Designing a small protein to bind Tribonema minus profilin

This site on profilin from Tribonema minus poses a mixed chemical problem: aromatic rings lie among polar side chains and backbone groups, so a binder must cover greasy surface while satisfying hydrogen-bonding partners. All structures and outcomes here are computer predictions, and none has been confirmed by experiment.

Target sequence: MSWDAYISTQLTASGVICQAAILGKADMQIYAQEGGFALYPSYQANVTKEDGTEGVETIDEVSEMLAFFTSGGTKMPKFGIRMNQVKYQLLKQAEGPLLYLKCSTGGACVAATNALVIVGIYKGAGNEAQTMQVHCNATVEALADYLRQSGW

Starting binder, a 93-residue miniprotein: LPHFGFTPEERALAREFLAAFREEFKKAKAESKKAGKPFDSKSFIRLFPRFFAEQLGPDPPKSLVAMMNELVEQARILSADESLALLEAYVHQ

Each variant is made from, and compared with, the best design so far, called the incumbent.

Problem: Is the M68H variant predicted to be less sticky toward the target?

Solution: No, it is predicted to be stickier. In the binder's third helix, histidine rests against the target's Trp152, as methionine did, while binder Asn69 loses a hydrogen bond to target Asn114. A ring may suit the tryptophan better than a flexible chain, though the contacts alone do not explain the gain. M68H is carried forward.

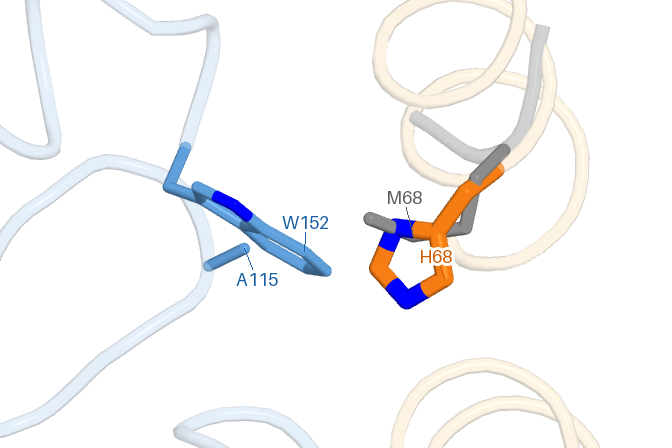
M68H beside target Ala115 and Trp152, with the old side chain gray, the new one orange and target residues blue. The close-ups each come from a single predicted structure, whose polar contacts are dashed; the text counts only contacts that most of the models share.

Problem: Would you expect F52L to destabilise the complex?

Solution: Yes, considerably, in the model. Phe52, in the binder's second helix, lies against target Trp152, whereas leucine finds no lasting contact. Other contacts rearrange, with binder Ala53 trading its packing on target Trp3 for Trp152. Leucine is greasy too, but probably lacks the reach and flat face of the phenyl ring.

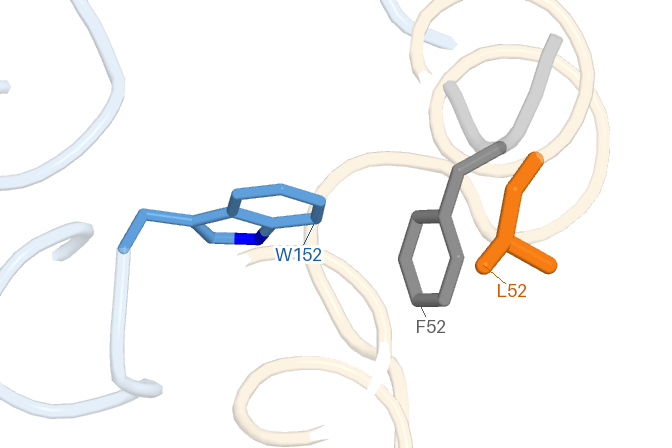
F52L beside target Trp152.

Problem: Is N69Y likely to improve, impair or maintain binding?

Solution: It is predicted to impair binding severely. Asn69, in the binder's third helix, hydrogen-bonds to the backbone of target Gly151. With tyrosine, the model cannot place the binder reliably. The bulky ring may not fit where a compact amide meets the backbone.

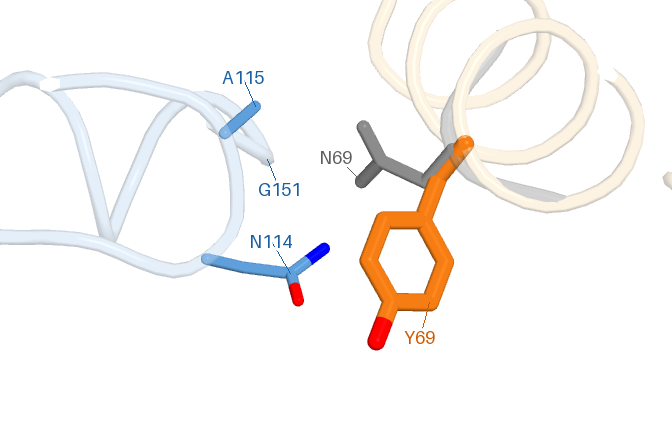
N69Y laid onto the earlier design's pose, near target Asn114, Ala115 and Gly151.

Problem: Does P58K undermine what the incumbent does well?

Solution: Yes, predicted binding falls sharply. The binder's loop residue Pro58 nestles against target Met1, Ser2, Trp3 and Tyr6, and its backbone hydrogen-bonds to Trp152. The lysine variant has no trustworthy docked arrangement. Proline plausibly both fills this niche and holds the loop in shape.

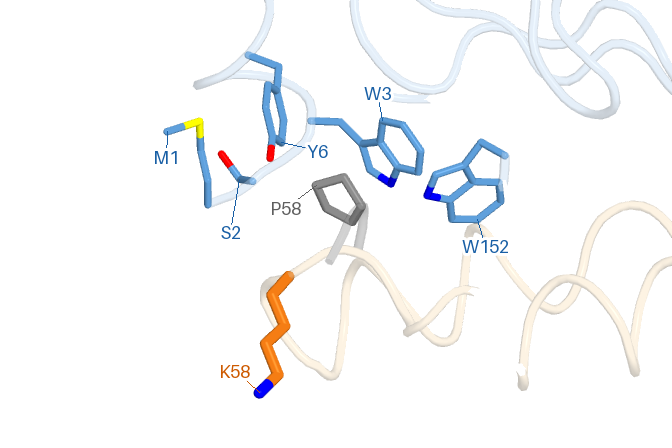
P58K laid onto the earlier design's pose, near target Met1, Ser2, Trp3, Tyr6 and Trp152.

Problem: Does A53I compromise predicted binding?

Solution: Yes, badly. Ala53, in the binder's second helix, sits against target Trp3 and Tyr31 and makes a backbone hydrogen bond to Trp3. Isoleucine touches Trp3 and Trp152 but loses that bond and the Tyr31 contact. A new bond from binder Arg50 to the backbone of target Ile30 does not compensate. The larger side chain probably prevents the helix from seating closely.

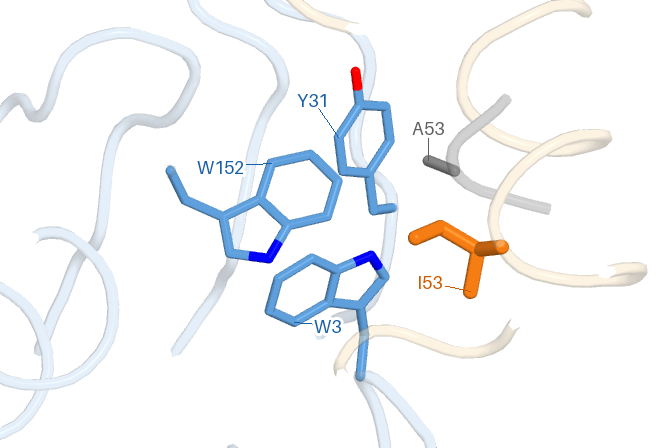
A53I among target Trp3, Tyr31 and Trp152.

Problem: With F52N, does the modelled binder become less sticky?

Solution: Yes, much less. Asparagine gives up the contact that binder Phe52 makes with target Trp152. A short, polar amide seems a poor substitute for a broad nonpolar surface against tryptophan.

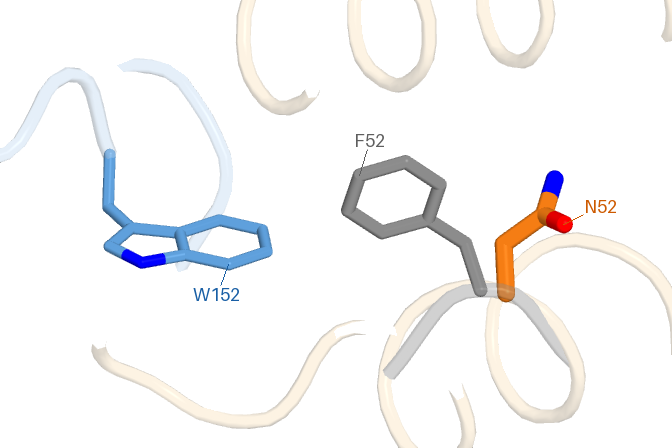
F52N beside target Trp152.

Problem: Would you expect A53L to destabilise the complex?

Solution: Yes, the complex is predicted to be far less stable. Leucine still touches target Trp3, but loses alanine's backbone bond to it and the packing against Tyr31. Binder Arg50 also leaves Tyr31, and binder Asp59 loses its bond to the target's Met1 backbone and its packing against Tyr6. Extra bulk here appears to disturb the surrounding interface.

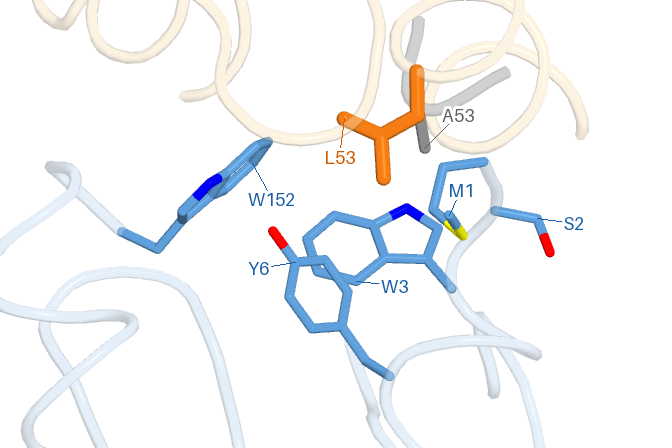
A53L with the old binder laid onto the new pose, near target Met1, Ser2, Trp3, Tyr6 and Trp152.

Problem: Would you estimate that V72A improves, impairs or maintains binding?

Solution: It likely maintains it. Val72, in the binder's third helix, only grazes target Ala26, and alanine makes no persistent contact. Binder Pro49 now meets Ala26, and binder Asn69 regains its bond to target Asn114, with no net benefit. Valine apparently contributes little, but the incumbent stays.

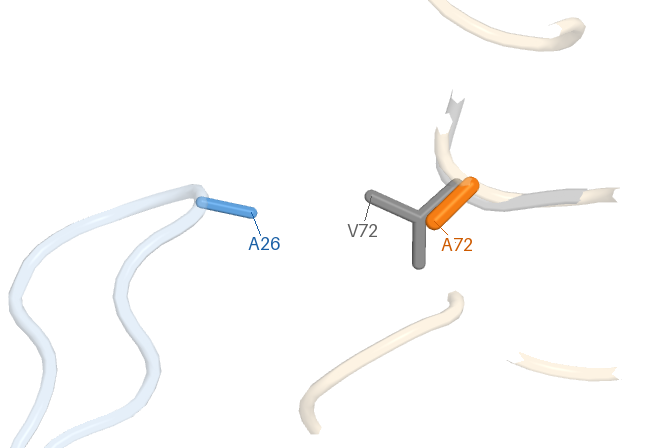
V72A near target Ala26.

Problem: Does P2R undermine the incumbent's predicted binding?

Solution: No, it keeps pace. Neither proline nor arginine in this loop at the start of the binder holds on to the target, so the added charge presumably has no partner. The change is not kept.

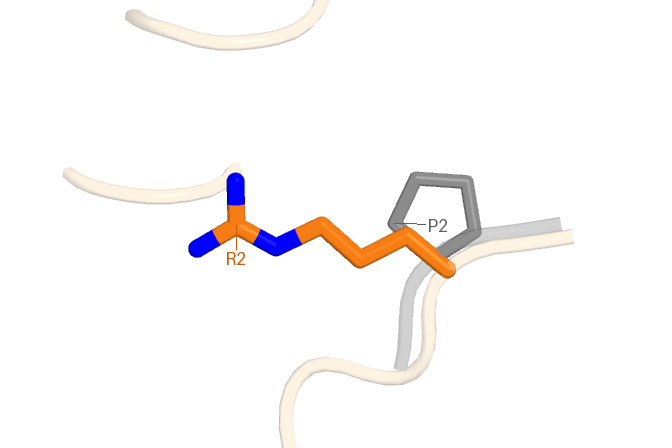
P2R, with no target residue close enough to be drawn.

Problem: Is R50D expected to compromise binding?

Solution: Yes, heavily. Arg50, in the binder's second helix, forms a salt bridge with target Asp27 and leans on Gln29 and Tyr31. Aspartate retains only the Gln29 contact and puts a negative charge close to Asp27. Replacing attraction with repulsion is the likely cause, perhaps along with the shorter reach.

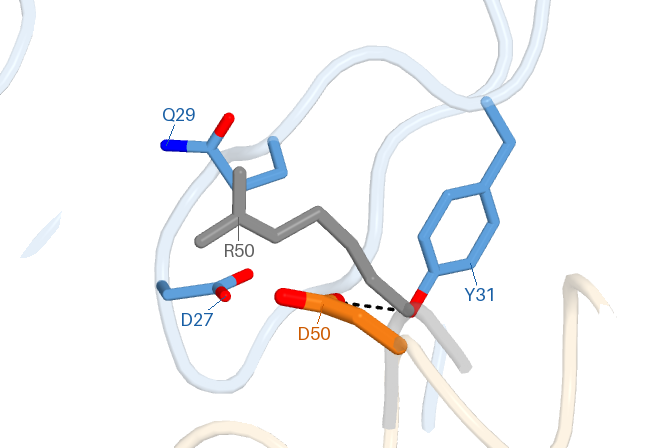
R50D near target Asp27, Gln29 and Tyr31.

Problem: Is the P58I variant predicted to be less sticky?

Solution: Yes, far less. The model finds no dependable placement for it, whereas binder Pro58 fits against the target's first three residues and Tyr6. Since nonpolar isoleucine fares poorly just as charged lysine does, proline's compact ring and constrained backbone probably matter more than greasiness alone.

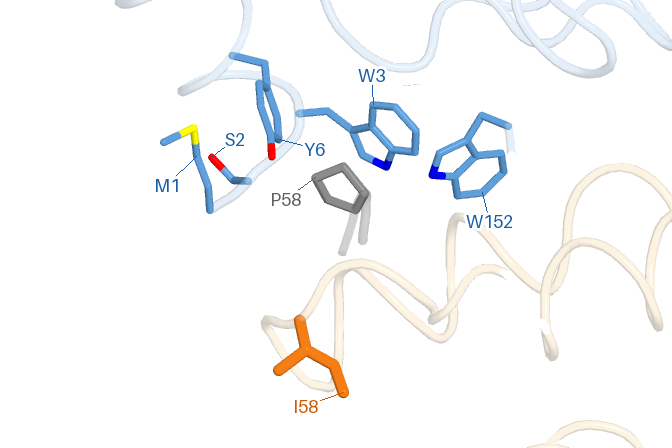
P58I laid onto the earlier design's pose, near target Met1, Ser2, Trp3, Tyr6 and Trp152.

Problem: Would you expect F52H to destabilise the complex?

Solution: Yes, the computed loss is large. Histidine is aromatic, but smaller and more polar than binder Phe52, and it does not sustain the contact with target Trp152. Taken with leucine and asparagine, this suggests that the position needs a large, nonpolar ring.

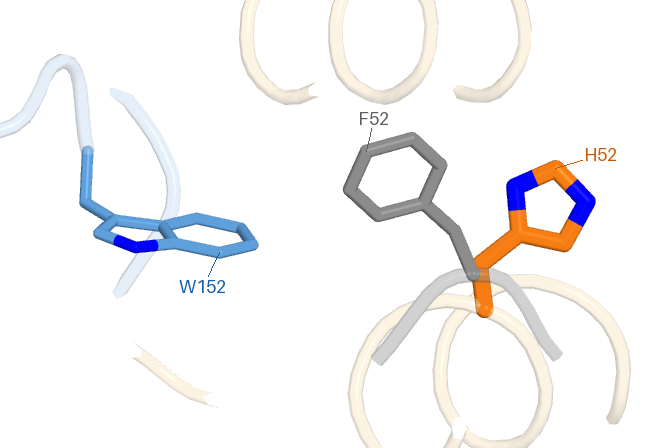
F52H beside target Trp152.

Problem: Is P49K likely to improve, impair or maintain binding?

Solution: It is predicted to impair binding greatly. Pro49, in the binder's second helix, makes a backbone hydrogen bond to target Tyr31. Lysine loses that bond, though it lies against Tyr31 and forms a salt bridge with target Asp27. Meanwhile binder Arg50 leaves Tyr31, and binder Ala53 loses both its bond and its packing with target Trp3. The new charge pair seems to come at the cost of the helix's close fit.

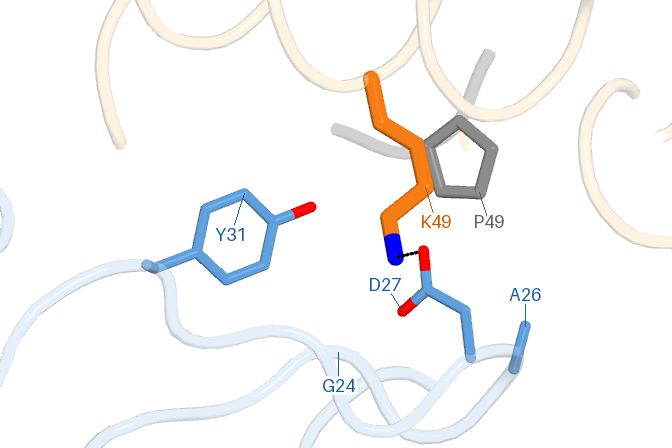
P49K near target Gly24, Ala26, Asp27 and Tyr31.

Problem: Does R46N undermine what the incumbent does well?

Solution: No, it holds level in the prediction. Arg46, in the binder's second helix, just brushes target Asp27, and so does asparagine. Positive charge seems dispensable at this margin of the site. The incumbent is retained.

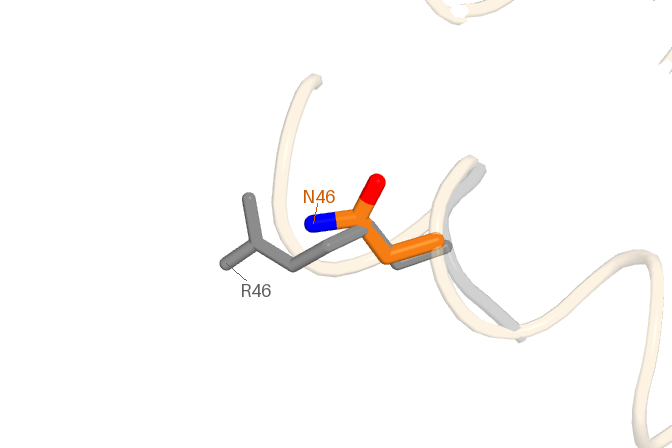
R46N, with no target residue close enough to be drawn.

Problem: Does A53Y compromise predicted binding?

Solution: Yes, severely. With tyrosine in place of binder Ala53, no reliable complex emerges. As with isoleucine and leucine, the likely trouble is size: the space beside target Trp3 and Tyr31 appears to admit little more than a methyl group.

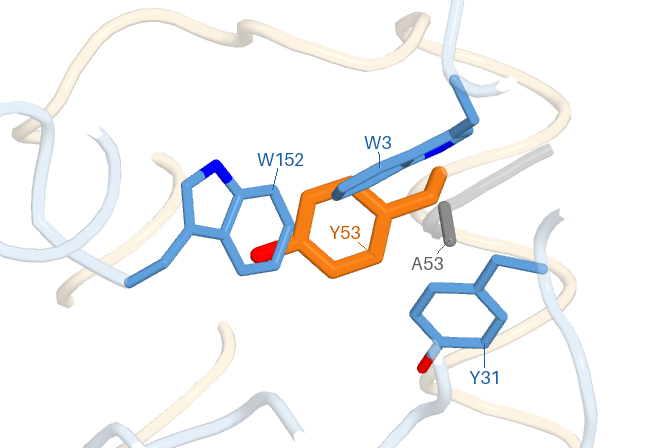
A53Y laid onto the earlier design's pose, near target Trp3, Tyr31 and Trp152.

Problem: With D40T, does the modelled binder become less sticky?

Solution: No, it becomes stickier. Neither aspartate nor threonine at this binder loop position makes lasting contact with the target. Elsewhere, binder Ile45 settles against target Ala26, while binder Arg50 stops packing against target Tyr31. The effect is presumably indirect, perhaps a small shift of the second helix, and the contacts leave the cause uncertain. D40T joins M68H in the incumbent.

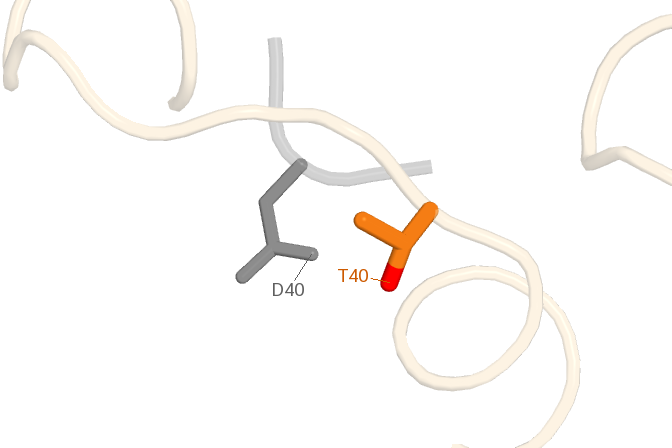
D40T with the old binder laid onto the new pose and no target residue close enough to be drawn.

Problem: Would you expect I45V to destabilise the complex?

Solution: No, stability likely stays about the same. In the binder's second helix, valine meets target Ala26 just as isoleucine does, so the extra carbon seems unnecessary for this small nonpolar contact. Ile45 remains.

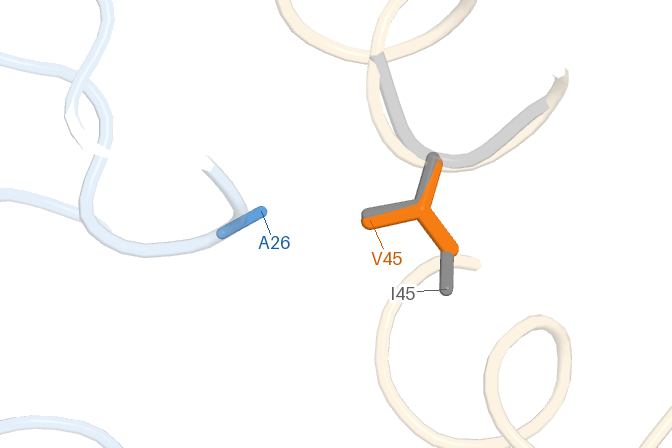
I45V beside target Ala26.

Problem: Would you estimate that R46K improves, impairs or maintains binding?

Solution: It likely maintains it. Binder Arg46 only skims target Asp27 and Gln29, while lysine rests against Asp27 and makes a backbone hydrogen bond to Gln29. The closer contacts bring no clear gain, consistent with a tolerant edge position, and the change is not adopted.

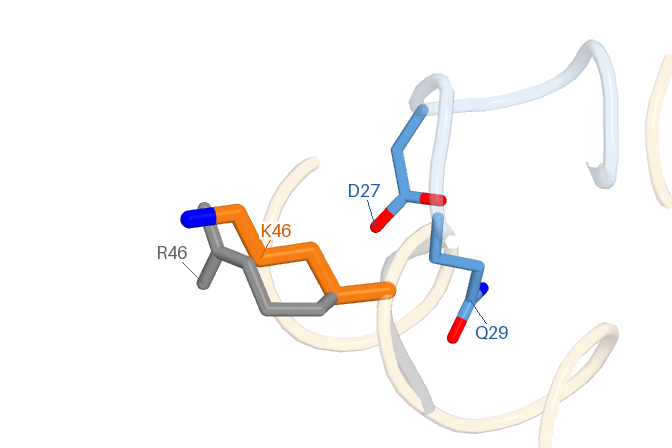
R46K near target Asp27 and Gln29.

The best design overall carries D40T/M68H. Its predicted binding is far better than that of the starting binder, and its interface is modelled with confidence.

Final binder: LPHFGFTPEERALAREFLAAFREEFKKAKAESKKAGKPFTSKSFIRLFPRFFAEQLGPDPPKSLVAMHNELVEQARILSADESLALLEAYVHQ

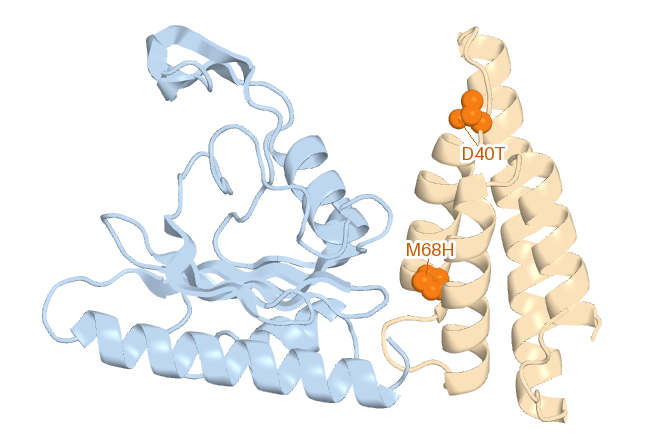
The whole final complex, with the target pale blue, the binder pale orange and the side chains that differ from the start as orange spheres.

The predictions favor a binder that fits closely around the target's Trp3, Tyr6, Tyr31 and Trp152. On the binder, that means a large nonpolar ring at Phe52 against Trp152, a very small side chain at Ala53 beside Trp3 and Tyr31, and proline at positions 49 and 58, each making a backbone hydrogen bond. The compact amide of Asn69 suits the target's Gly151 backbone. Arginine is favored over aspartate at binder position 50, near target Asp27, although in the final model its hydrogen bond goes to Gln29. Binder Asp59, Pro60, Lys62 and Val65 also contact the target, but no variant tests them.

Histidine at binder position 68 and threonine at 40 are favored for less evident reasons, while positions 2, 45, 46 and 72 tolerate the changes tried. The predictions argue against bulk at 53 or 69, smaller or more polar side chains at 52, negative charge facing target Asp27, and giving up the prolines at 49 and 58, even when a new salt bridge results.